Scientist: The surface our binder covers is a stretch of beta strands, with a bit of loop, on a helix-turn-helix protein from Actinomycetes.

The target is: MRCVRQHDGMEPPPAIDTDPRVVGDRLRQLRQARGVSLTELANRAGIDRVTLSDVETGATNPTLKMLWAITAQLGVPIGAILDAPPEPQIMRGTAMEAELLEAFEDAYVTYELYRVRVPPGLTQTSPAHHEGVTEHVTVFTGTLSAGPIREPLTAGPGDHISWRSDVPHGYRAHGPDVVRATLLMRYPVKL

The starting minibinder is: LRVYIKFRGNDVEVEIEGDPEAARELRELLEKVIRQIRELFSSELFEALVTYTARAVAEEIERRR

Computed backbone of the complex, before any changes:
């Protein structure tokens, strides 16, 4: 599901399936980063230690109840286990690279936050997204020309711009510097 | 760089540890961004954008070192 809204003219990497081994590896990494032993986490979460070990190795599929109990004790949302990729996902278009930093949603909107790099010399174009989609960019370096093809906006370091991207739009580094920025994609949920 | 962000009602408190010139650059960019987006998004989204913006800018500044 998390990649269904990536039709802005860039090719995303394939979404990572929720394999029990992937979930287990993420749980172990989060536990170890926090300095919590397997025995301690099992005790805190109210789960048999052998069962938790089997979850971390991918030998058993955890129940949703178990995942909620474990993630609560680790202080992370359950999405950190189910949706986080094991490595950076970098999408490359004609003139632009985008690394997905986070995706989150509420009842009405899905958001995807990217770190982007736009080298000078080329223009990235994108066809119109679905009705109501907007894009929001914050520039850190360089000067970006971006937005609707007919009404592009300009943003330099520290500037924030936004536009409706349900029309044809594009991105171009204006001037000699590589543009580095964040891009927030806002997808309203169709009711 | 180490960035500590606290959201207190209408205020954002930012503390940055590390190389002084890098910290100054991060602070200036982040403060400019905060001024522009505070009124545009819900508090939850605003806090997320500030947090991820700070991470992205810090990483970029360190990449150039």
């Amino acid at each position: 599901m998390r990649c269904v809204r990536q039709h802005d003219g860039m090719e995303p990497p394939p979404a990572i399936d929720t394999d029990p081994r992937v979930v287990g590896d993420r749980l172990r990494q989060l536990r170890q980063a926090r300095g919590v032993s397997l025995t301690e986490l099992a005790n805190r979460a109210g789960i048999d230690r052998v069962t938790l070990s089997d979850v971390e190795t991918g030998a058993t599929n955890p129940t949703l109840k178990m995942l909620w109990a474990i993630t609560a004790q680790l202080g992370v949302p359950i999405g950190a286990i189910l949706d986080a990729p094991p490595e950076p996902q970098i999408m490359r278009g004609t003139a632009m690279e985008a690394e997905l930093l986070e995706a989150f949603e509420d009842a009405y909107v899905t958001y995807e936050l990217y770190r982007v790099r736009v080298p000078p010399g080329l223009t990235q174009t994108s066809p119109a997204h679905h009705e109501g989609v907007t894009e929001h960019v914050t520039v850190f370096t360089g000067t970006l020309s971006a937005g609707p093809i007919r009404e592009p906006l300009t943003a330099g370091p520290g500037d924030h711009i936004s536009w409706r991207s349900d029309v044809p739009h594009g991105y171009r580094a204006h001037g000699p510097d590589v543009v580095r920025a964040t891009l927030l994609m806002r997808y309203p949920v169709k009711l | 760089l180490r960035v500590y962000i606290k959201f207190r009602g209408n205020d954002v408190e930012v503390e940055i540890e590390g190389d002084p010139e890098a910290a100054r650059e991060l602070r200036e960019l982040l403060e400019k961004v905060i001024r522009q987006i505070r009124e545009l998004f819900s508090s939850e989204l605003f806090e997320a954008l500030v947090t991820y913006t700070a991470r992205a800018v810090a990483e970029e500044i360190e990449r150039r070192r």

Colleague: Every structure and outcome here is computed, and none comes from measurement. The binder has 65 residues, so any higher residue number belongs to the target.

Scientist: On helix 1, K32 pairs with target D159, and both K32 and Q36 hydrogen-bond to the nearby target backbone. On helix 2, R63 sits near the like-charged R180. Would the binder bind better or worse after K32W, Q36T and R63Q?

Colleague: Far worse, by prediction. The mutant has no reliable placement, so its contacts are unknown. Losing those polar links may be responsible. The start remains our working design.

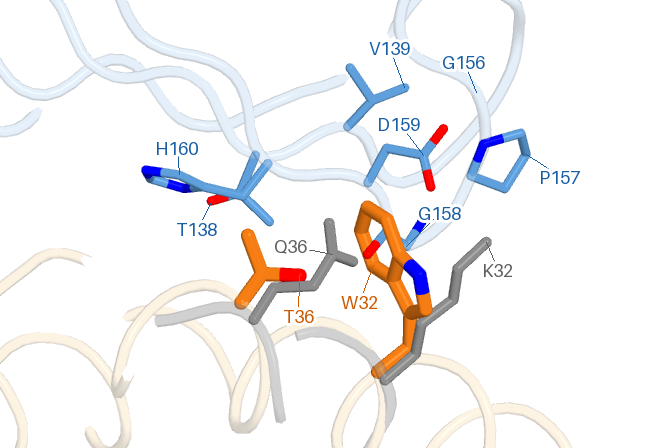
K32W and Q36T overlaid on the earlier pose near target P157 to H160, with old side chains gray, new ones orange and target residues blue. Here and below, any dashes link polar atoms that lie close in one sampled model; a bond that most other predictions lack is treated as absent in the text.

Scientist: V33 rests against T138 and G158, and E60 forms a salt bridge with R180. If the working design acquires V33Q and E60Q, which way does binding move?

Colleague: Sharply downward, the prediction says, again without a trustworthy pose. Burying a polar group and removing a charge pair could both hurt.

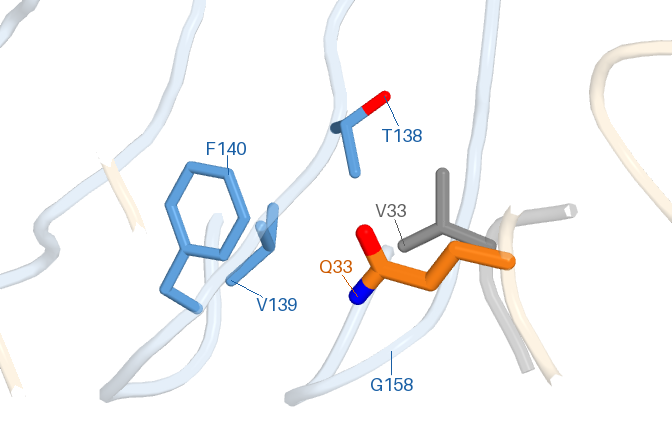
V33Q beside target T138, F140 and G158.

Scientist: T53 and A56, on helix 2, both touch F140. Would T53D and A56F make the binder better?

Colleague: Probably, yes, and the predicted gain is large. D53 keeps that contact and hydrogen-bonds to T182, while F56 reaches L101, R115, F140 and T182. The ring plausibly fills space that alanine leaves empty, though either mutation may contribute. Both are kept.

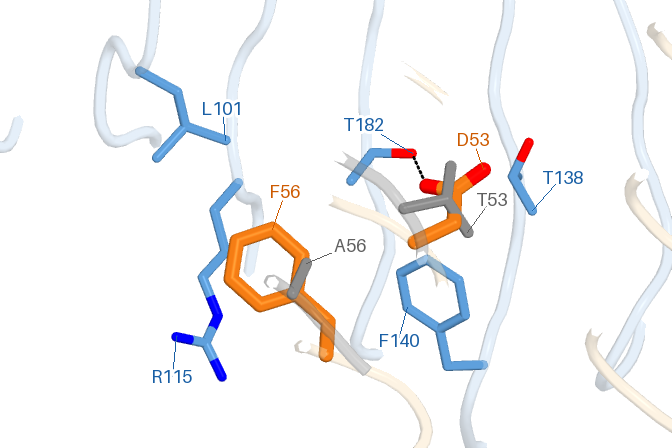
A56F and T53D among target L101, R115, T138, F140 and T182.

Scientist: L45 lies against F104, Y111 and L184, and V57 against F140. Better or worse after L45V and V57L?

Colleague: Better, as modelled. V45 touches Y111, L57 stays on F140, D53 adds a hydrogen bond to T138 and E60 meets F140, though F41 leaves H160. Helix 2 may seat more snugly. Both carry forward.

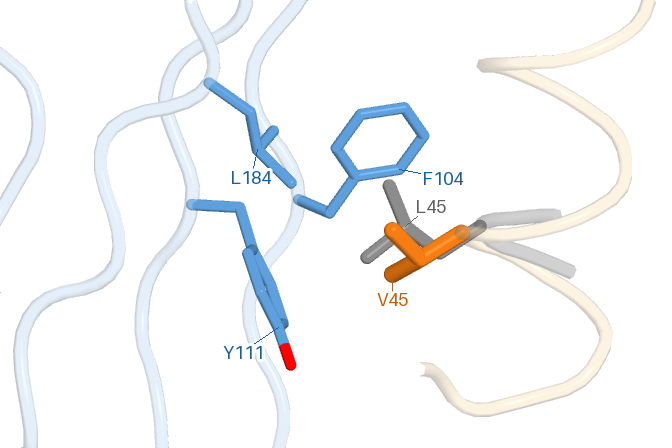
L45V near target F104, Y111 and L184.

Scientist: E44 and A48 touch F104, while I5, on strand 1, has no lasting target contact. With I5L, E44K and A48I, where does binding go?

Colleague: Upward, in the prediction. K44 hydrogen-bonds to the E105 backbone and, like V45, meets D106. I48 stays on F104, and L5 remains outside the interface. Lysine probably suits this acidic stretch, and isoleucine offers more nonpolar surface. All three join the working design.

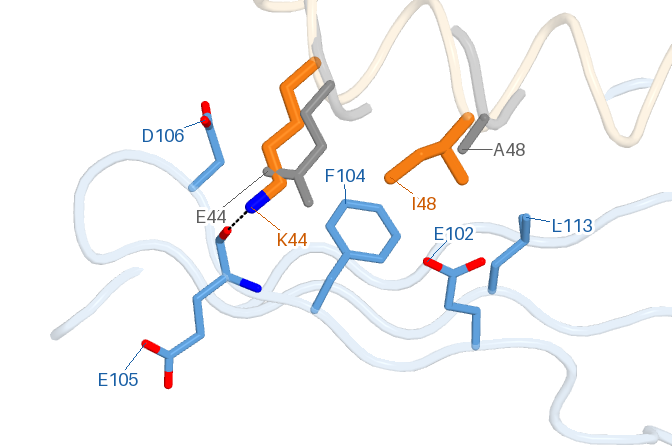
E44K and A48I beside target F104, E105 and D106.

Scientist: A22, on helix 1, has no regular target partner, and L57 leans on F140. Would A22D and L57K improve things?

Colleague: Probably not; predicted binding is far worse. K57 still touches F140, but D53 loses its packing against T138 and its bond to T182. A charge in this nonpolar spot may unsettle its neighbors.

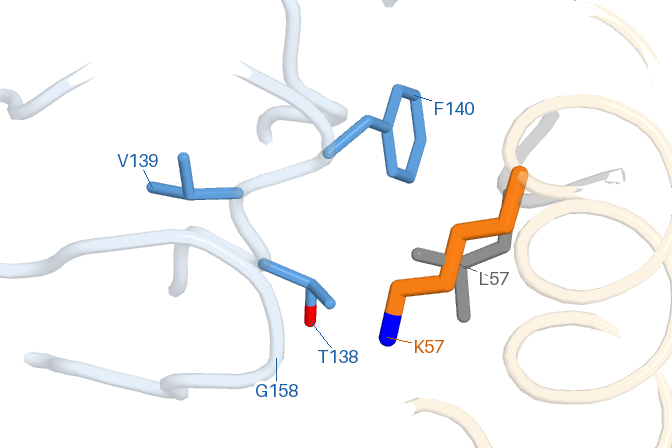
L57K near target T138, F140 and G158.

Scientist: P20, on helix 1, is off the interface, and D53 hydrogen-bonds to T138 and T182. Better or worse after P20E and D53Q?

Colleague: Neither; it is expected to be similar, so the working design stands. Q53 makes both bonds, suggesting that they matter more than the charge.

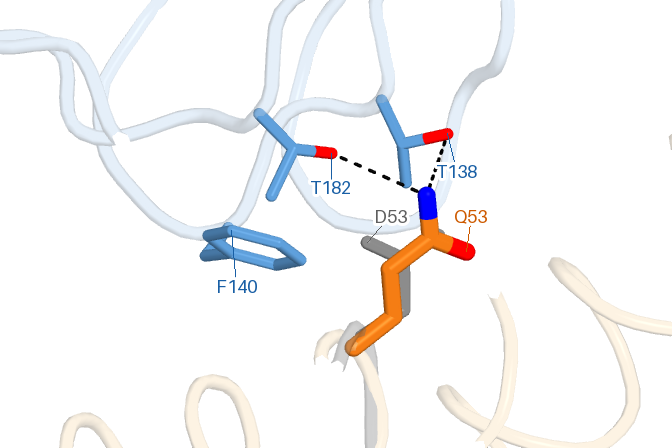
D53Q with target T138, F140 and T182.

Scientist: F56 spans L101, R115, F140 and T182, and L57 shares F140. Given F56L and L57M, which way does binding move?

Colleague: Probably nowhere; the prediction stays flat, and neither is kept. L56 retains R115 and F140, and M57 retains F140. Sizable nonpolar side chains seem sufficient here.

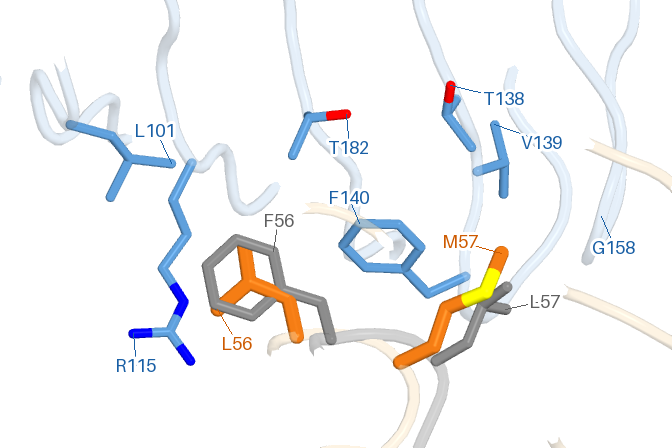
F56L and L57M among target L101, R115, F140 and T182.

Scientist: K32 pairs with D159, and F41, in the loop between the helices, touches H136 and L184. Would K32E and F41Y help?

Colleague: Probably not; computed binding looks unchanged, so we keep neither. E32 loses the salt bridge and only grazes G158, V45 slips off F104, and Y41 hydrogen-bonds to H136 and H160. Gains and losses may cancel, or each may be small.

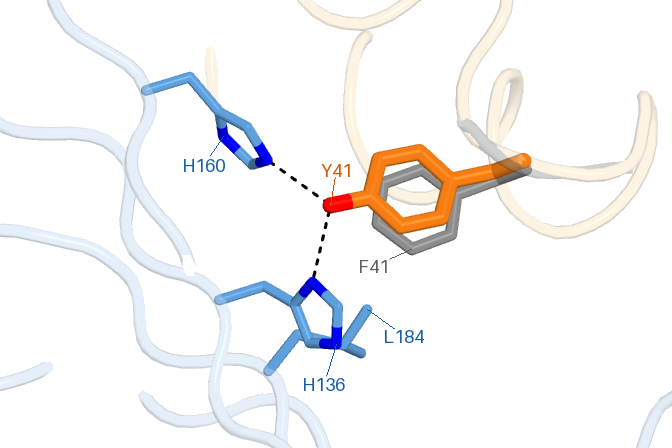
F41Y beside target H136, H160 and L184.

Scientist: L49 sits on L113 and L184, while E60 touches F140 and T141 and pairs with R180. Better or worse after L49F and E60L?

Colleague: Worse, by prediction. F49 adds H160, and F56 trades L101 for R180 and A181. L60 still touches F140 and R180 but cannot form a salt bridge. That loss, or crowding by the new ring, may outweigh the extra packing.

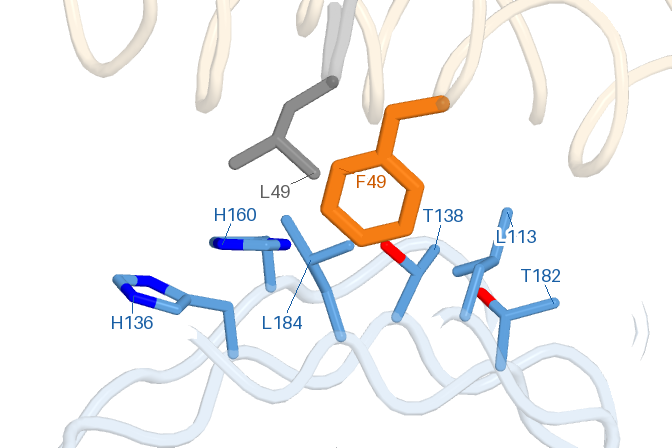
L49F among target L113, H160 and L184.

Scientist: I48 covers F104, F56 lies against R115 and F140, and E60 pairs with R180. Suppose the working design takes I48V, F56K and E60R. Where does binding head?

Colleague: Downward, as modelled. V48 keeps F104, but K56 puts a positive charge beside R115, which loses its salt bridge with binder E59. R60 merely brushes F140 and T141. The target's arginines probably repel both new charges.

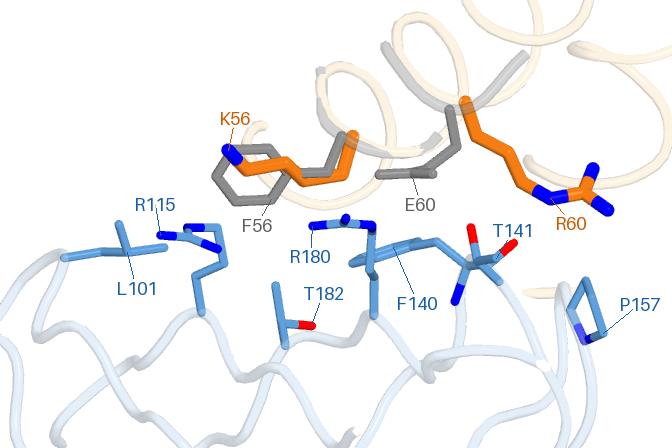
F56K and E60R near target R115, F140, T141 and R180.

Scientist: Q36 bonds to the backbone of G158 and H160, and D53 to T138 and T182. E15, on strand 2, is outside the interface. Would E15D, Q36E and D53N be an improvement?

Colleague: Probably not; the mutant is predicted to be worse. E36 loses the G158 bond and sits near the negative D159, and N53 loses the T138 bond. Unlike glutamine, glutamate cannot donate a hydrogen bond, which may be part of the cost.

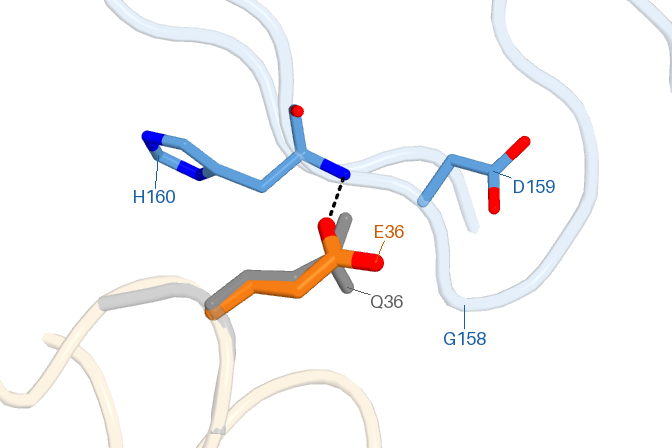
Q36E beside target G158, D159 and H160.

Scientist: D11, on strand 2, has no stable target contact, and L57 rests on F140. Better or worse after D11R and L57K?

Colleague: Far worse, according to the prediction. The binder shifts, K57 loses steady contact, and D53 leaves T138 and F140. Two poor mutants now share L57K, making lysine the likely cause.

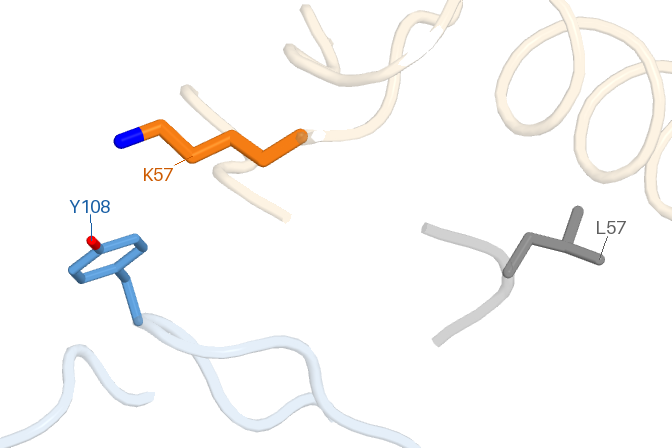
L57K with the old binder overlaid on the new pose, showing target Y108.

Scientist: V33 touches T138 and G158, and in the working design V45 meets F104, D106 and Y111. Which direction would V33F and V45L take binding?

Colleague: Steeply downward, as computed. F33 keeps T138 and forms a backbone hydrogen bond with G158, and L45 reaches L184, but K44 loses E105 and D106. Added bulk at either position may lever the start of helix 2 away.

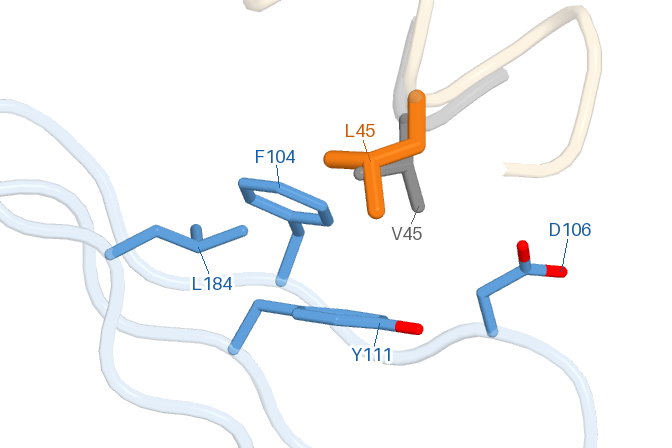
V45L among target F104, D106, Y111 and L184.

Scientist: V45 occupies that same site, with I48 alongside on F104. Would V45F and I48M make the binder better?

Colleague: Probably not; expected binding is worse. F45 touches only Y111, M48 moves to E102, and binder S42 and K44 lose their hydrogen bonds to D106 and E105. The ring may be too big for this corner.

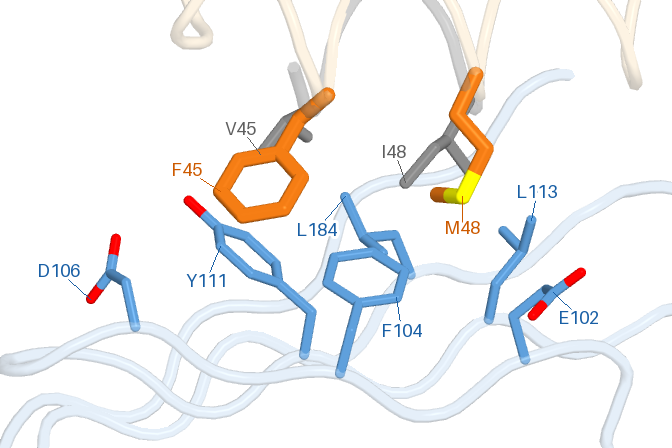
V45F and I48M near target E102, F104, D106 and Y111.

Scientist: L29, on helix 1, skims P157 and G158, while V45 nestles against F104, D106 and Y111. Better or worse after L29N and V45Y?

Colleague: Far worse in the prediction, with no dependable pose to explain why. It fits a size limit at position 45, though L29N could contribute.

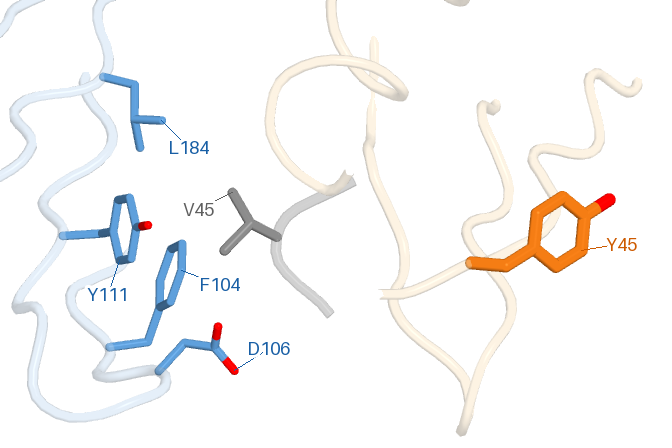
V45Y overlaid on the earlier pose near target F104, D106, Y111 and L184.

Scientist: Which design comes out best overall?

Colleague: The working design with I5L, E44K, L45V, A48I, T53D, A56F and V57L, which is predicted to bind far better than the start.

Its sequence is: LRVYLKFRGNDVEVEIEGDPEAARELRELLEKVIRQIRELFSSKVFEILVTYDARFLAEEIERRR

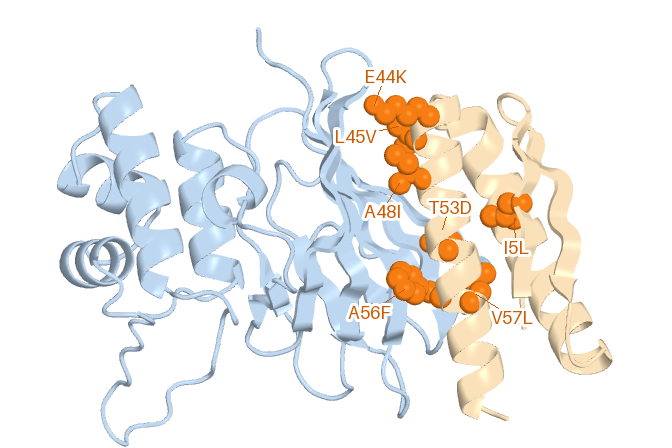
The final complex, with the target pale blue, the binder pale orange and side chains that differ from the start as orange spheres.

Scientist: What does this target want from a binder?

Colleague: The mutations come in groups, so individual roles are inferred. The predictions favor a helix 2 with sizable nonpolar residues at 56 and 57 over F140, and aspartate or glutamine at 53 bonding to both T138 and T182. They favor a compact valine at 45, with K44 at E105 and D106, I48 on F104, and L49 and Y52 over L113. Acidic E59 and E60 complement R115 and R180. On helix 1, they favor a small nonpolar residue at 33 and glutamine at 36 to engage the target backbone. They disfavor positive charge at 56, 57 or 60, negative charge at 36, and extra bulk at 33 or 45.